# Reading a minibinder interface on a CsgD family regulator, one mutation set at a time

The target is a DNA-binding CsgD family transcriptional regulator from Pseudonocardiaceae; the sequence shown may be a single domain of it. The binder is a minibinder of 63 residues.

Target sequence: MTDTYVVLAKRWKRGWELHVEGVGVTQANTLSKAEAVAREYIAFALDLEDENSFEVDVVPQLDAKLAEQVRSARADVRDAERRQREAAAKQREVAKKLGTSGLSGREIAAVLGLTPQRVSQLIGGSARK

Starting binder: SMSFEELKKIIKEVFLKALQSGKLPFSELLKYLKELGKASPEMRKVAREVYAEIAEENLGVFQ

Co-folded model of the target and the binder:
């Protein structure tokens, strides 16, 4: 599991205050730069060598009701992506077992409810194109 | 010899004055403190604390 740092971006007159949960605060001139600024700051504050070893989730502060909806929607997307990665891994393992049992790619596709192209990608050779 | 807290106070004052005068934009503060922190483990700890204190005390004040 990769650590995710939530950054609450609070608008002020000429920029954004970036409040990083559990780490501290910094600021950026524009919201588009907020993730990069926060990432550099988090690595510095926590003495981390790899800025890409963690995820950064910038959440702009809105009124409380809308902010909660944004936060909830973002969490749901992250959970869905995680579940999709887990399902793909399970499909890959099962597809490989079916192949070693003698099923053709077409038969594997039929069993798993996938396209033959997708089965080829799951159990394909040494290189994907 | 100078204590950690005395060193921190001096360095913080230098950077605050640079920020307040407009000679140093806040967006460049991290760059300078990271460079300062390369001198030693003690200086790295000073740099982290100076950054944290300046940022917390001056939210939305500097450009």
């Amino acid at each position: 599991m990769t650590d995710t740092y939530v950054v609450l971006a609070k608008r002020w007159k000429r920029g954004w205050e970036l409040h990083v949960e559990g780490v501290g605060v910094t600021q950026a001139n524009t919201l588009s730069k907020a993730e990069a600024v926060a990432r550099e700051y988090i690595a510095f504050a926590l003495d981390l060598e790899d800025e890409n070893s963690f995820e950064v989730d910038v959440v702009p502060q809105l009124d409380a009701k809308l902010a909660e909806q944004v936060r909830s929607a973002r969490a749901d997307v992250r959970d869905a992506e995680r579940r999709q990665r887990e399902a793909a891994a399970k499909q890959r393992e099962v597809a490989k077992k079916l192949g070693t049992s003698g099923l053709s790619g077409r038969e594997i596709a039929a069993v798993l409810g996938l396209t033959p192209q997708r089965v080829s990608q799951l159990i394909g050779g040494s290189a994907r194109k | 010899s100078m204590s950690f807290e005395e060193l921190k106070k001096i360095i913080k004052e230098v950077f605050l004055k640079a920020l307040q005068s407009g000679k140093l934009p806040f967006s460049e503060l991290l760059k300078y403190l990271k460079e300062l922190g390369k001198a030693s483990p003690e200086m790295r700890k000073v740099a982290r604390e100076v950054y944290a204190e300046i940022a917390e005390e001056n939210l939305g004040v500097f450009q």

The site on the target mixes greasy and charged surface. Its helices supply E40, Y41, F44 and A45, its strands E17, H19, V25, T26 and Q27, and its loops W12, N29, D47 and E51. The starting binder meets it with helices 2 and 3. Binder L30 and K34 sit over the target's E40 and F44, R44 pairs with D47, A47 and R48 cover F44, Y51 reaches T26, Y41 and F44, and A55, E56 and L59 lie against V25.

Every structure and every change in binding described here is computed by a model that judges predicted interfaces; nothing is measured.

Each candidate applies its mutations to the current lead, which at first is the starting binder.

## R44L/A47E/R48E

Three neighbors on binder helix 3 change. R44 forms a salt bridge with target D47, A47 packs against F44, and R48 covers F44 and A45. What follows when two positive charges go and two negative ones arrive?

Result: The candidate falls far behind the current lead in silico, and the lead stays. The model finds no reliable pose, so there are no new contacts to read. A likely reason is charge: this side of the target already carries D47 and E40.

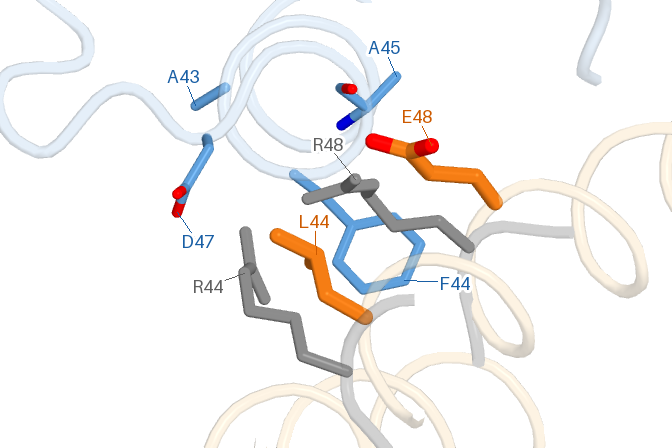
Close-up of R48E and R44L laid onto the earlier pose, old side chains gray, new ones orange, and target A43, F44, A45 and D47 blue. Here and below, any dashes link polar atoms that lie close in one sampled model; the discussion ignores those that don't recur across predictions.

## F26Y/R48L

On helix 2, binder F26 rests on target Q27; on helix 3, R48 covers F44 and A45. Can F26 take a hydroxyl while R48 becomes a greasy leucine?

Result: Predicted affinity decreases sharply, and neither mutation is kept. The placement is again unreliable. Leucine is shorter than arginine and uncharged, which may cost R48's cover over F44, but the two mutations cannot be separated.

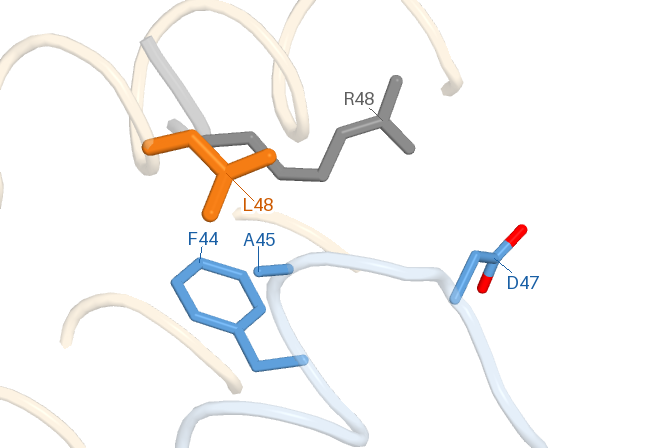
Close-up of R48L with target F44, A45 and D47.

## K17D/F26L/A55M

K17, on helix 1, has no steady target contact. F26 rests on target Q27, and A55, on helix 3, touches V25. Does a smaller side chain at 26 and a larger one at 55 suit the strand surface?

Result: The candidate outperforms the lead in silico, and all three mutations carry forward. The pose shifts: L26 now reaches W12 as well as Q27, M55 packs against T26, and L59 gains W12, while E56 leaves V25. More greasy contact around W12 plausibly helps, though no single mutation can take the credit.

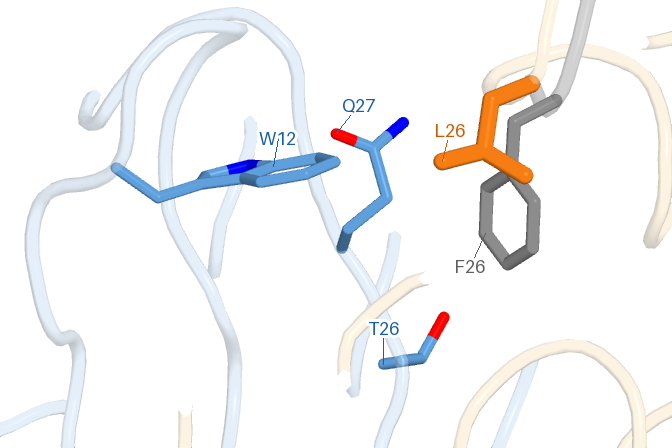
Close-up of F26L with target W12, T26 and Q27.

## L30I/R48A/F62A

L30 sits centrally on helix 2 against target E40, Y41 and F44. R48 covers F44 and A45, and F62, in the C-terminal loop, touches nothing steadily. Is isoleucine, equally greasy, a fair swap for L30 when R48 is also cut back?

Result: The mutations are predicted to destabilize the complex severely, and the lead is unchanged. No dependable pose emerges. Trimming R48 to alanine removes most of its reach, a plausible part of the loss; the share due to L30I is unknown.

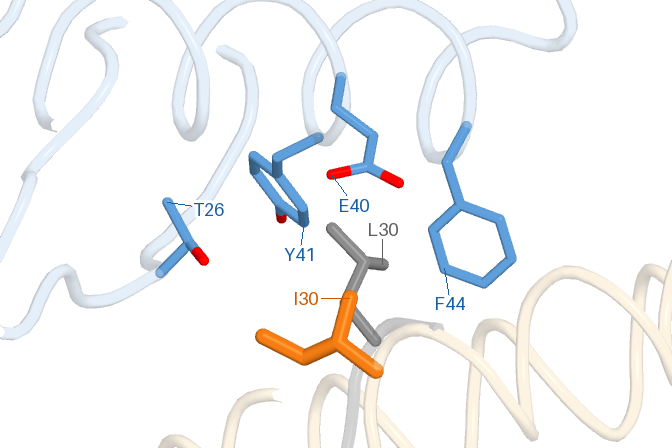
Close-up of L30I laid onto the earlier pose, with target T26, E40, Y41 and F44.

## L30N/A47R

Binder L30 packs against E40, Y41 and F44, and A47 lies on F44. What if the first becomes polar and the second long and charged?

Result: This candidate underperforms by a wide margin in silico and is set aside. The model cannot place it with confidence. Asparagine offers little greasy surface to Y41 and F44, and arginine is bulky where alanine fits closely; either could be responsible.

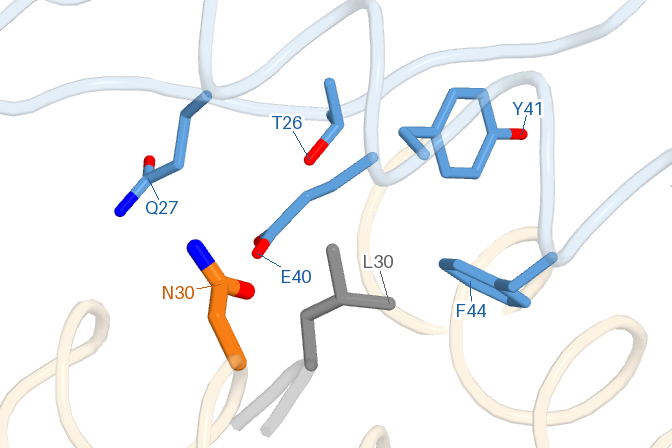
Close-up of L30N with target T26, Q27, E40, Y41 and F44.

## E13S/L33M/F62P

E13 on helix 1 and F62 in the loop have no steady target contact. L33, on helix 2, only grazes target F44. Does methionine make more of that edge?

Result: Predicted affinity increases, and the three mutations join the lead. M33 now packs against F44, while S13 and P62 still touch nothing. Methionine's longer, flexible side chain probably explains the new contact, but the gain belongs to the set.

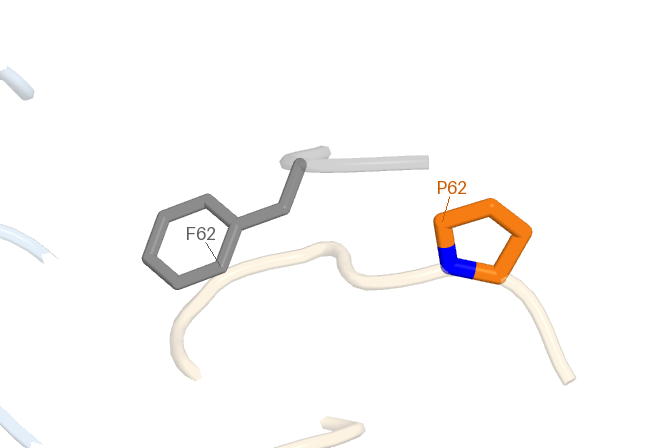
Close-up of F62P with the old binder laid onto the new pose; no target residue lies close enough to be drawn.

## E56R/V61L

Since the pose shift, E56 on helix 3 has no steady target contact, and V61 in the C-terminal loop has none either. Can a charge reversal and a slightly larger greasy residue add anything here?

Result: The pair is predicted to stabilize the complex, and both mutations are retained. L61 now packs against target H19 and V25; R56 remains without a steady contact. Leucine's extra length is a reasonable explanation for the new contact, though E56R may also contribute.

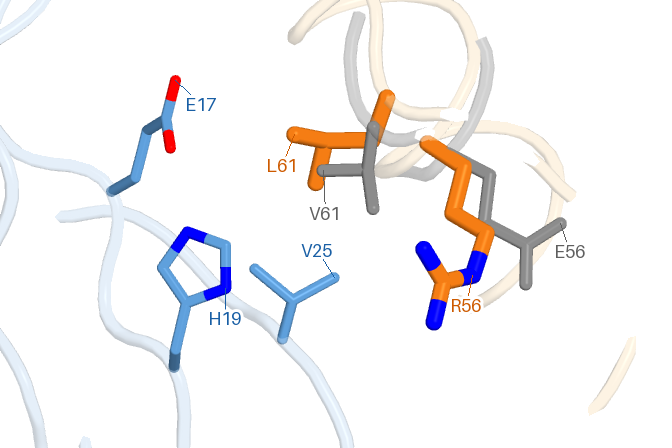
Close-up of V61L and E56R with target E17, H19 and V25.

## N58D/L61Q

N58, on helix 3, grazes target W12, and L61 packs against H19 and V25. Would a polar residue serve as well at 61, with a negative charge at 58?

Result: The candidate ranks below the lead in silico, which remains as it was. D58 still grazes W12, but Q61 loses both H19 and V25. Glutamine's polarity fits poorly with V25, a likely factor alongside the added charge near E17.

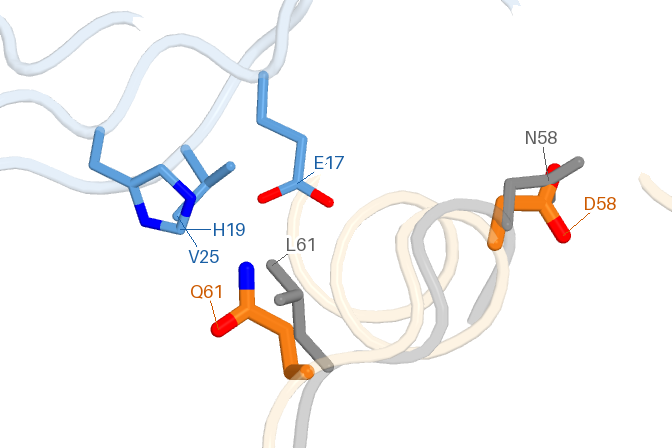
Close-up of L61Q and N58D with target E17, H19 and V25.

## Y51H/N58A/L59V

Y51 hydrogen-bonds to target T26 and packs against T26, Y41 and F44. N58 grazes W12, and L59 packs against W12 and E17. Can a smaller ring and a shorter aliphatic chain hold the same ground?

Result: Predicted affinity decreases, and the mutations are dropped. H51 keeps every listed contact of Y51, and A58 still grazes W12. V59, however, trades W12 for V25, and K34 no longer packs against E40. Valine's smaller size may explain the loss of W12.

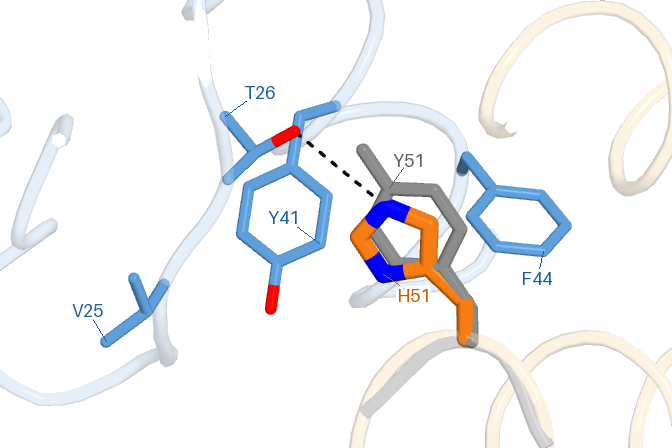
Close-up of Y51H with target V25, T26, Y41 and F44.

## L30H/K34Y/L59M

L30 packs against E40, Y41 and F44. K34, one turn along helix 2, packs against E40 and F44 and forms salt bridges with E40 and E51. L59 covers W12 and E17. Can aromatic rings replace the leucine and the lysine?

Result: The predicted complex is strongly destabilized, and the lead stands. The pose is too uncertain to yield contacts. Losing K34's positive charge beside two target glutamates is a plausible cause, although all three positions change at once.

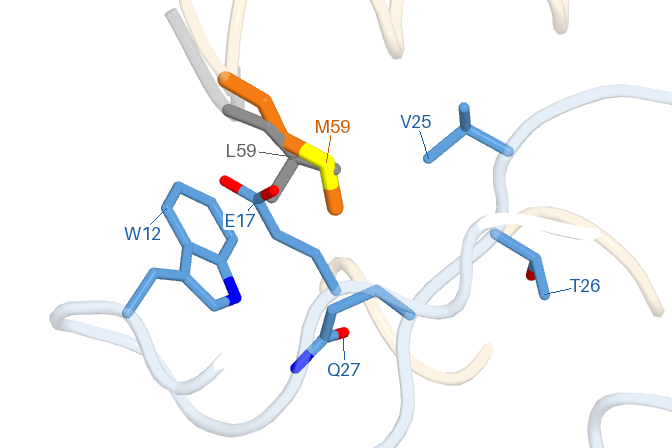
Close-up of L59M with target W12, E17, V25, T26 and Q27.

## Y51D/N58E/L59K

Y51 holds T26, Y41 and F44, N58 grazes W12, and L59 packs against W12 and E17. What happens if all three helix 3 positions become charged?

Result: The candidate does far worse than the lead in silico and goes no further. No trustworthy pose remains. Charged groups are costly to bury against W12, Y41 and F44, which probably accounts for much of the drop.

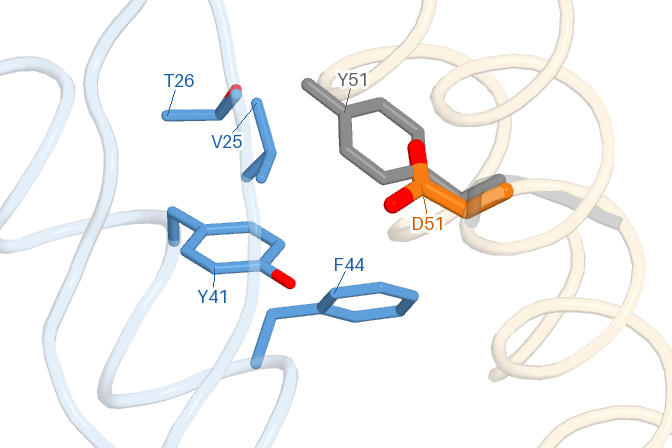
Close-up of Y51D with target V25, T26, Y41 and F44.

## S27G/L30W

S27, on helix 2, grazes target Q27 and N29, and L30 packs against E40, Y41 and F44. Is a much larger greasy residue better at 30, with glycine nearby?

Result: Predicted affinity drops steeply, and neither mutation is adopted. The model gives no firm placement. Tryptophan may simply be too large for the space leucine fills, while glycine tends to loosen a helix; the test does not separate them.

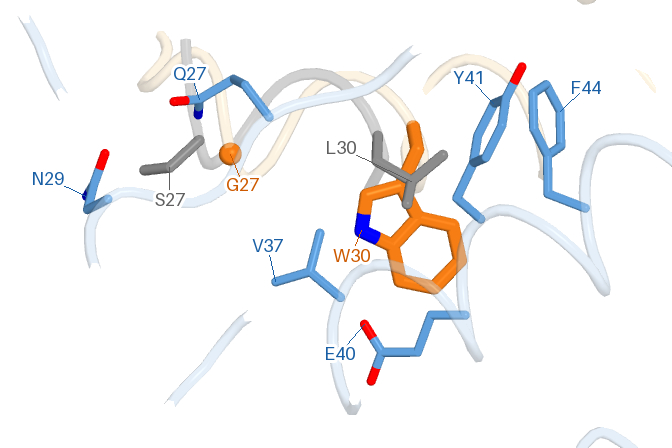
Close-up of L30W and S27G with target Q27, N29, V37, E40, Y41 and F44.

## L26R/M55K/L59Y

L26 packs against W12 and Q27, M55 against T26, and L59 against W12 and E17. Can this greasy cluster tolerate two positive charges and an aromatic ring?

Result: The set is predicted to destabilize the complex heavily, so the lead keeps its cluster. Confidence in the pose is lost. Arginine and lysine swap greasy surface for charge beside W12 and T26, a likely cause, with L59Y's part unresolved.

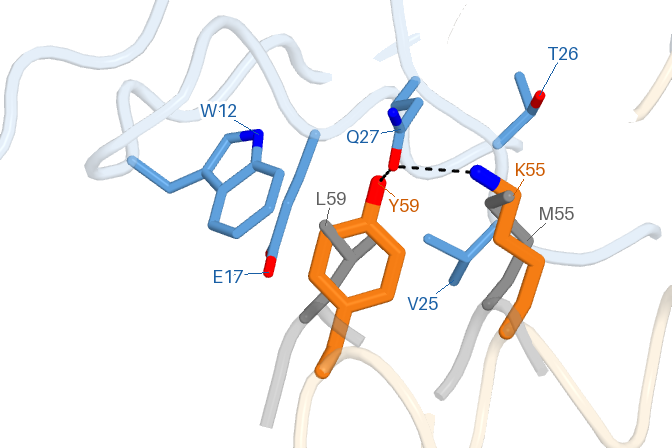
Close-up of L59Y and M55K with target W12, E17, V25, T26 and Q27.

## L30I/A47K/Y51N

L30 packs against E40, Y41 and F44, A47 lies on F44, and Y51 bonds to T26 while packing against T26, Y41 and F44. Does isoleucine at 30 fare differently in this company?

Result: It does not; the candidate trails the lead by a large margin in silico and is discarded. There is no dependable pose to inspect. Asparagine lacks tyrosine's ring, so cover over Y41 and F44 probably shrinks, but L30I and A47K may also do harm.

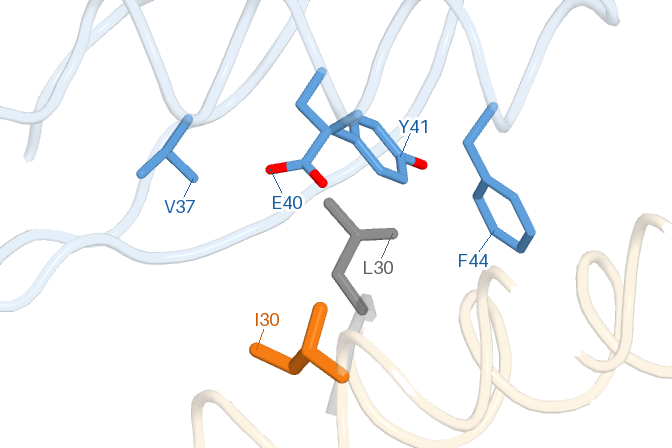
Close-up of L30I laid onto the earlier pose, with target V37, E40, Y41 and F44.

## F15Y/L16R

F15 and L16 lie on helix 1, and neither has a steady target contact. Can more polar residues there matter to binding?

Result: The candidate outperforms the lead in silico, and both mutations carry forward. Y15 and R16 still do not touch the target; the one listed gain is M55 packing against Q27. The contacts do not explain how helix 1 would bring this about.

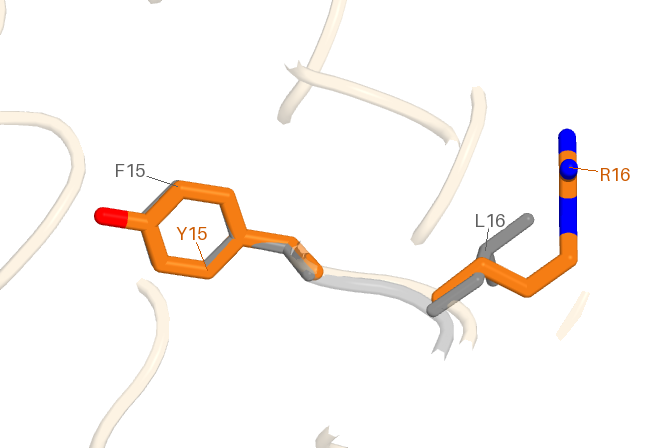
Close-up of F15Y and L16R; no target residue lies close enough to be drawn.

## S27N/L59I

S27 grazes target Q27 and N29, and L59 packs against W12 and E17. Do a longer polar side chain and a branched greasy one improve the fit?

Result: Predicted affinity falls markedly, and the lead is unchanged. Yet N27 packs against N29, and I59 holds W12 and E17 while adding V25. The only listed loss is M55's contact with V25, which seems too little to explain so large a drop.

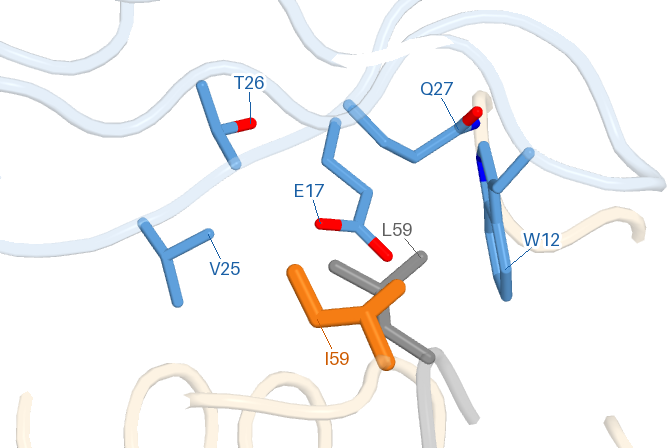
Close-up of L59I with target W12, E17, V25, T26 and Q27.

## L30K/A47W/N58L

L30 packs against E40, Y41 and F44, A47 lies on F44, and N58 grazes W12. Could a lysine at 30 exploit the acidic surface while larger greasy residues fill in at 47 and 58?

Result: The candidate underperforms in silico, and its mutations are left out. K30 does form a salt bridge with E51 and keeps F44, L58 packs against W12, and the backbone of binder Q20 hydrogen-bonds to target R14. But W47 only grazes F44, L26 moves from W12 and Q27 to E40 and Y41, and K34 stops packing against E40. The bulk of tryptophan may force this rearrangement.

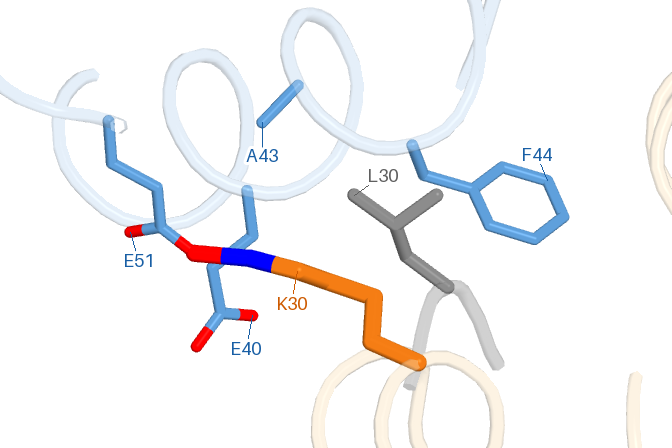
Close-up of L30K with the old binder laid onto the new pose, and target E40, A43, F44 and E51.

## K34A/Y51I

K34 packs against E40 and F44 and forms a salt bridge with E40. Y51 bonds to T26 and packs against T26, Y41 and F44. Can two simpler greasy residues stand in?

Result: The complex is predicted to be greatly destabilized, and the lead survives intact. No reliable pose is found. Alanine cannot pair with E40, and isoleucine has neither ring nor hydroxyl; both losses are plausible contributors.

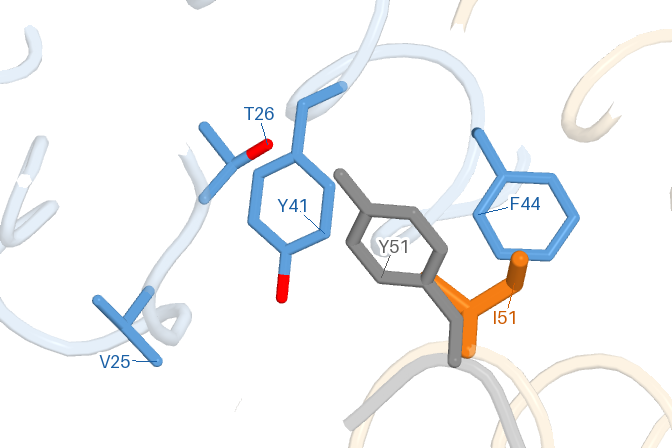
Close-up of Y51I with target V25, T26, Y41 and F44.

## The best design and what this target wants

The overall best is the lead set by F15Y/L16R. It carries E13S, F15Y, L16R, K17D, F26L, L33M, A55M, E56R, V61L and F62P, and is predicted to bind far better than the starting binder.

Final binder: SMSFEELKKIIKSVYRDALQSGKLPLSELLKYMKELGKASPEMRKVAREVYAEIMRENLGLPQ

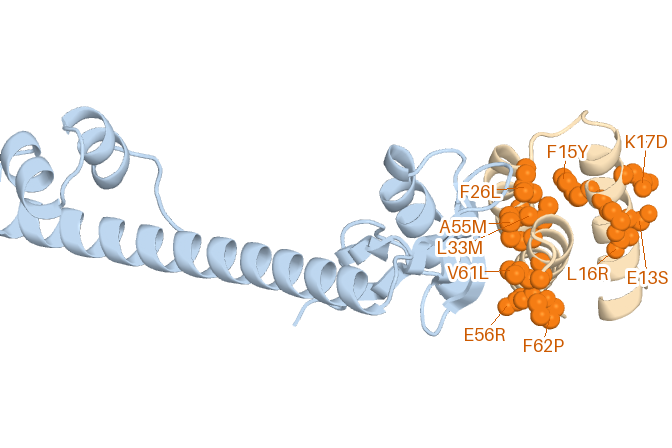
The whole final complex, target pale blue and binder pale orange, with side chains that differ from the start as orange spheres.

The predictions favor a greasy core flanked by positive charge. At its center, binder L30 meets the target's E40, Y41 and F44; isoleucine, asparagine, histidine, tryptophan and lysine all appear only in losing sets, so leucine is the safest choice. A47 should stay small over F44, since glutamate, arginine, lysine and tryptophan fare no better. Y51 should stay tyrosine: aspartate, asparagine and isoleucine accompany large losses, and histidine loses even with its contacts intact.

Around W12 and the strands, the favored side chains are aliphatic or methionine: L26, M55, L59 and L61. Charge at 26 or 55, or glutamine at 61, appears only in losing sets. L59 is delicate, as valine, isoleucine, methionine, tyrosine and lysine all come with losses. M33 adds cover on F44.

Facing the acidic residues, K34 pairs with E40 and R44 with D47, while R48 covers F44 and A45. Keep these long and positive, and avoid adding negative charge beside them. Helix 1 and the binder's end tolerate change, but contacts do not show why some changes there accompany gains. Because every candidate combines mutations, each of these lessons is a leaning, not a proof.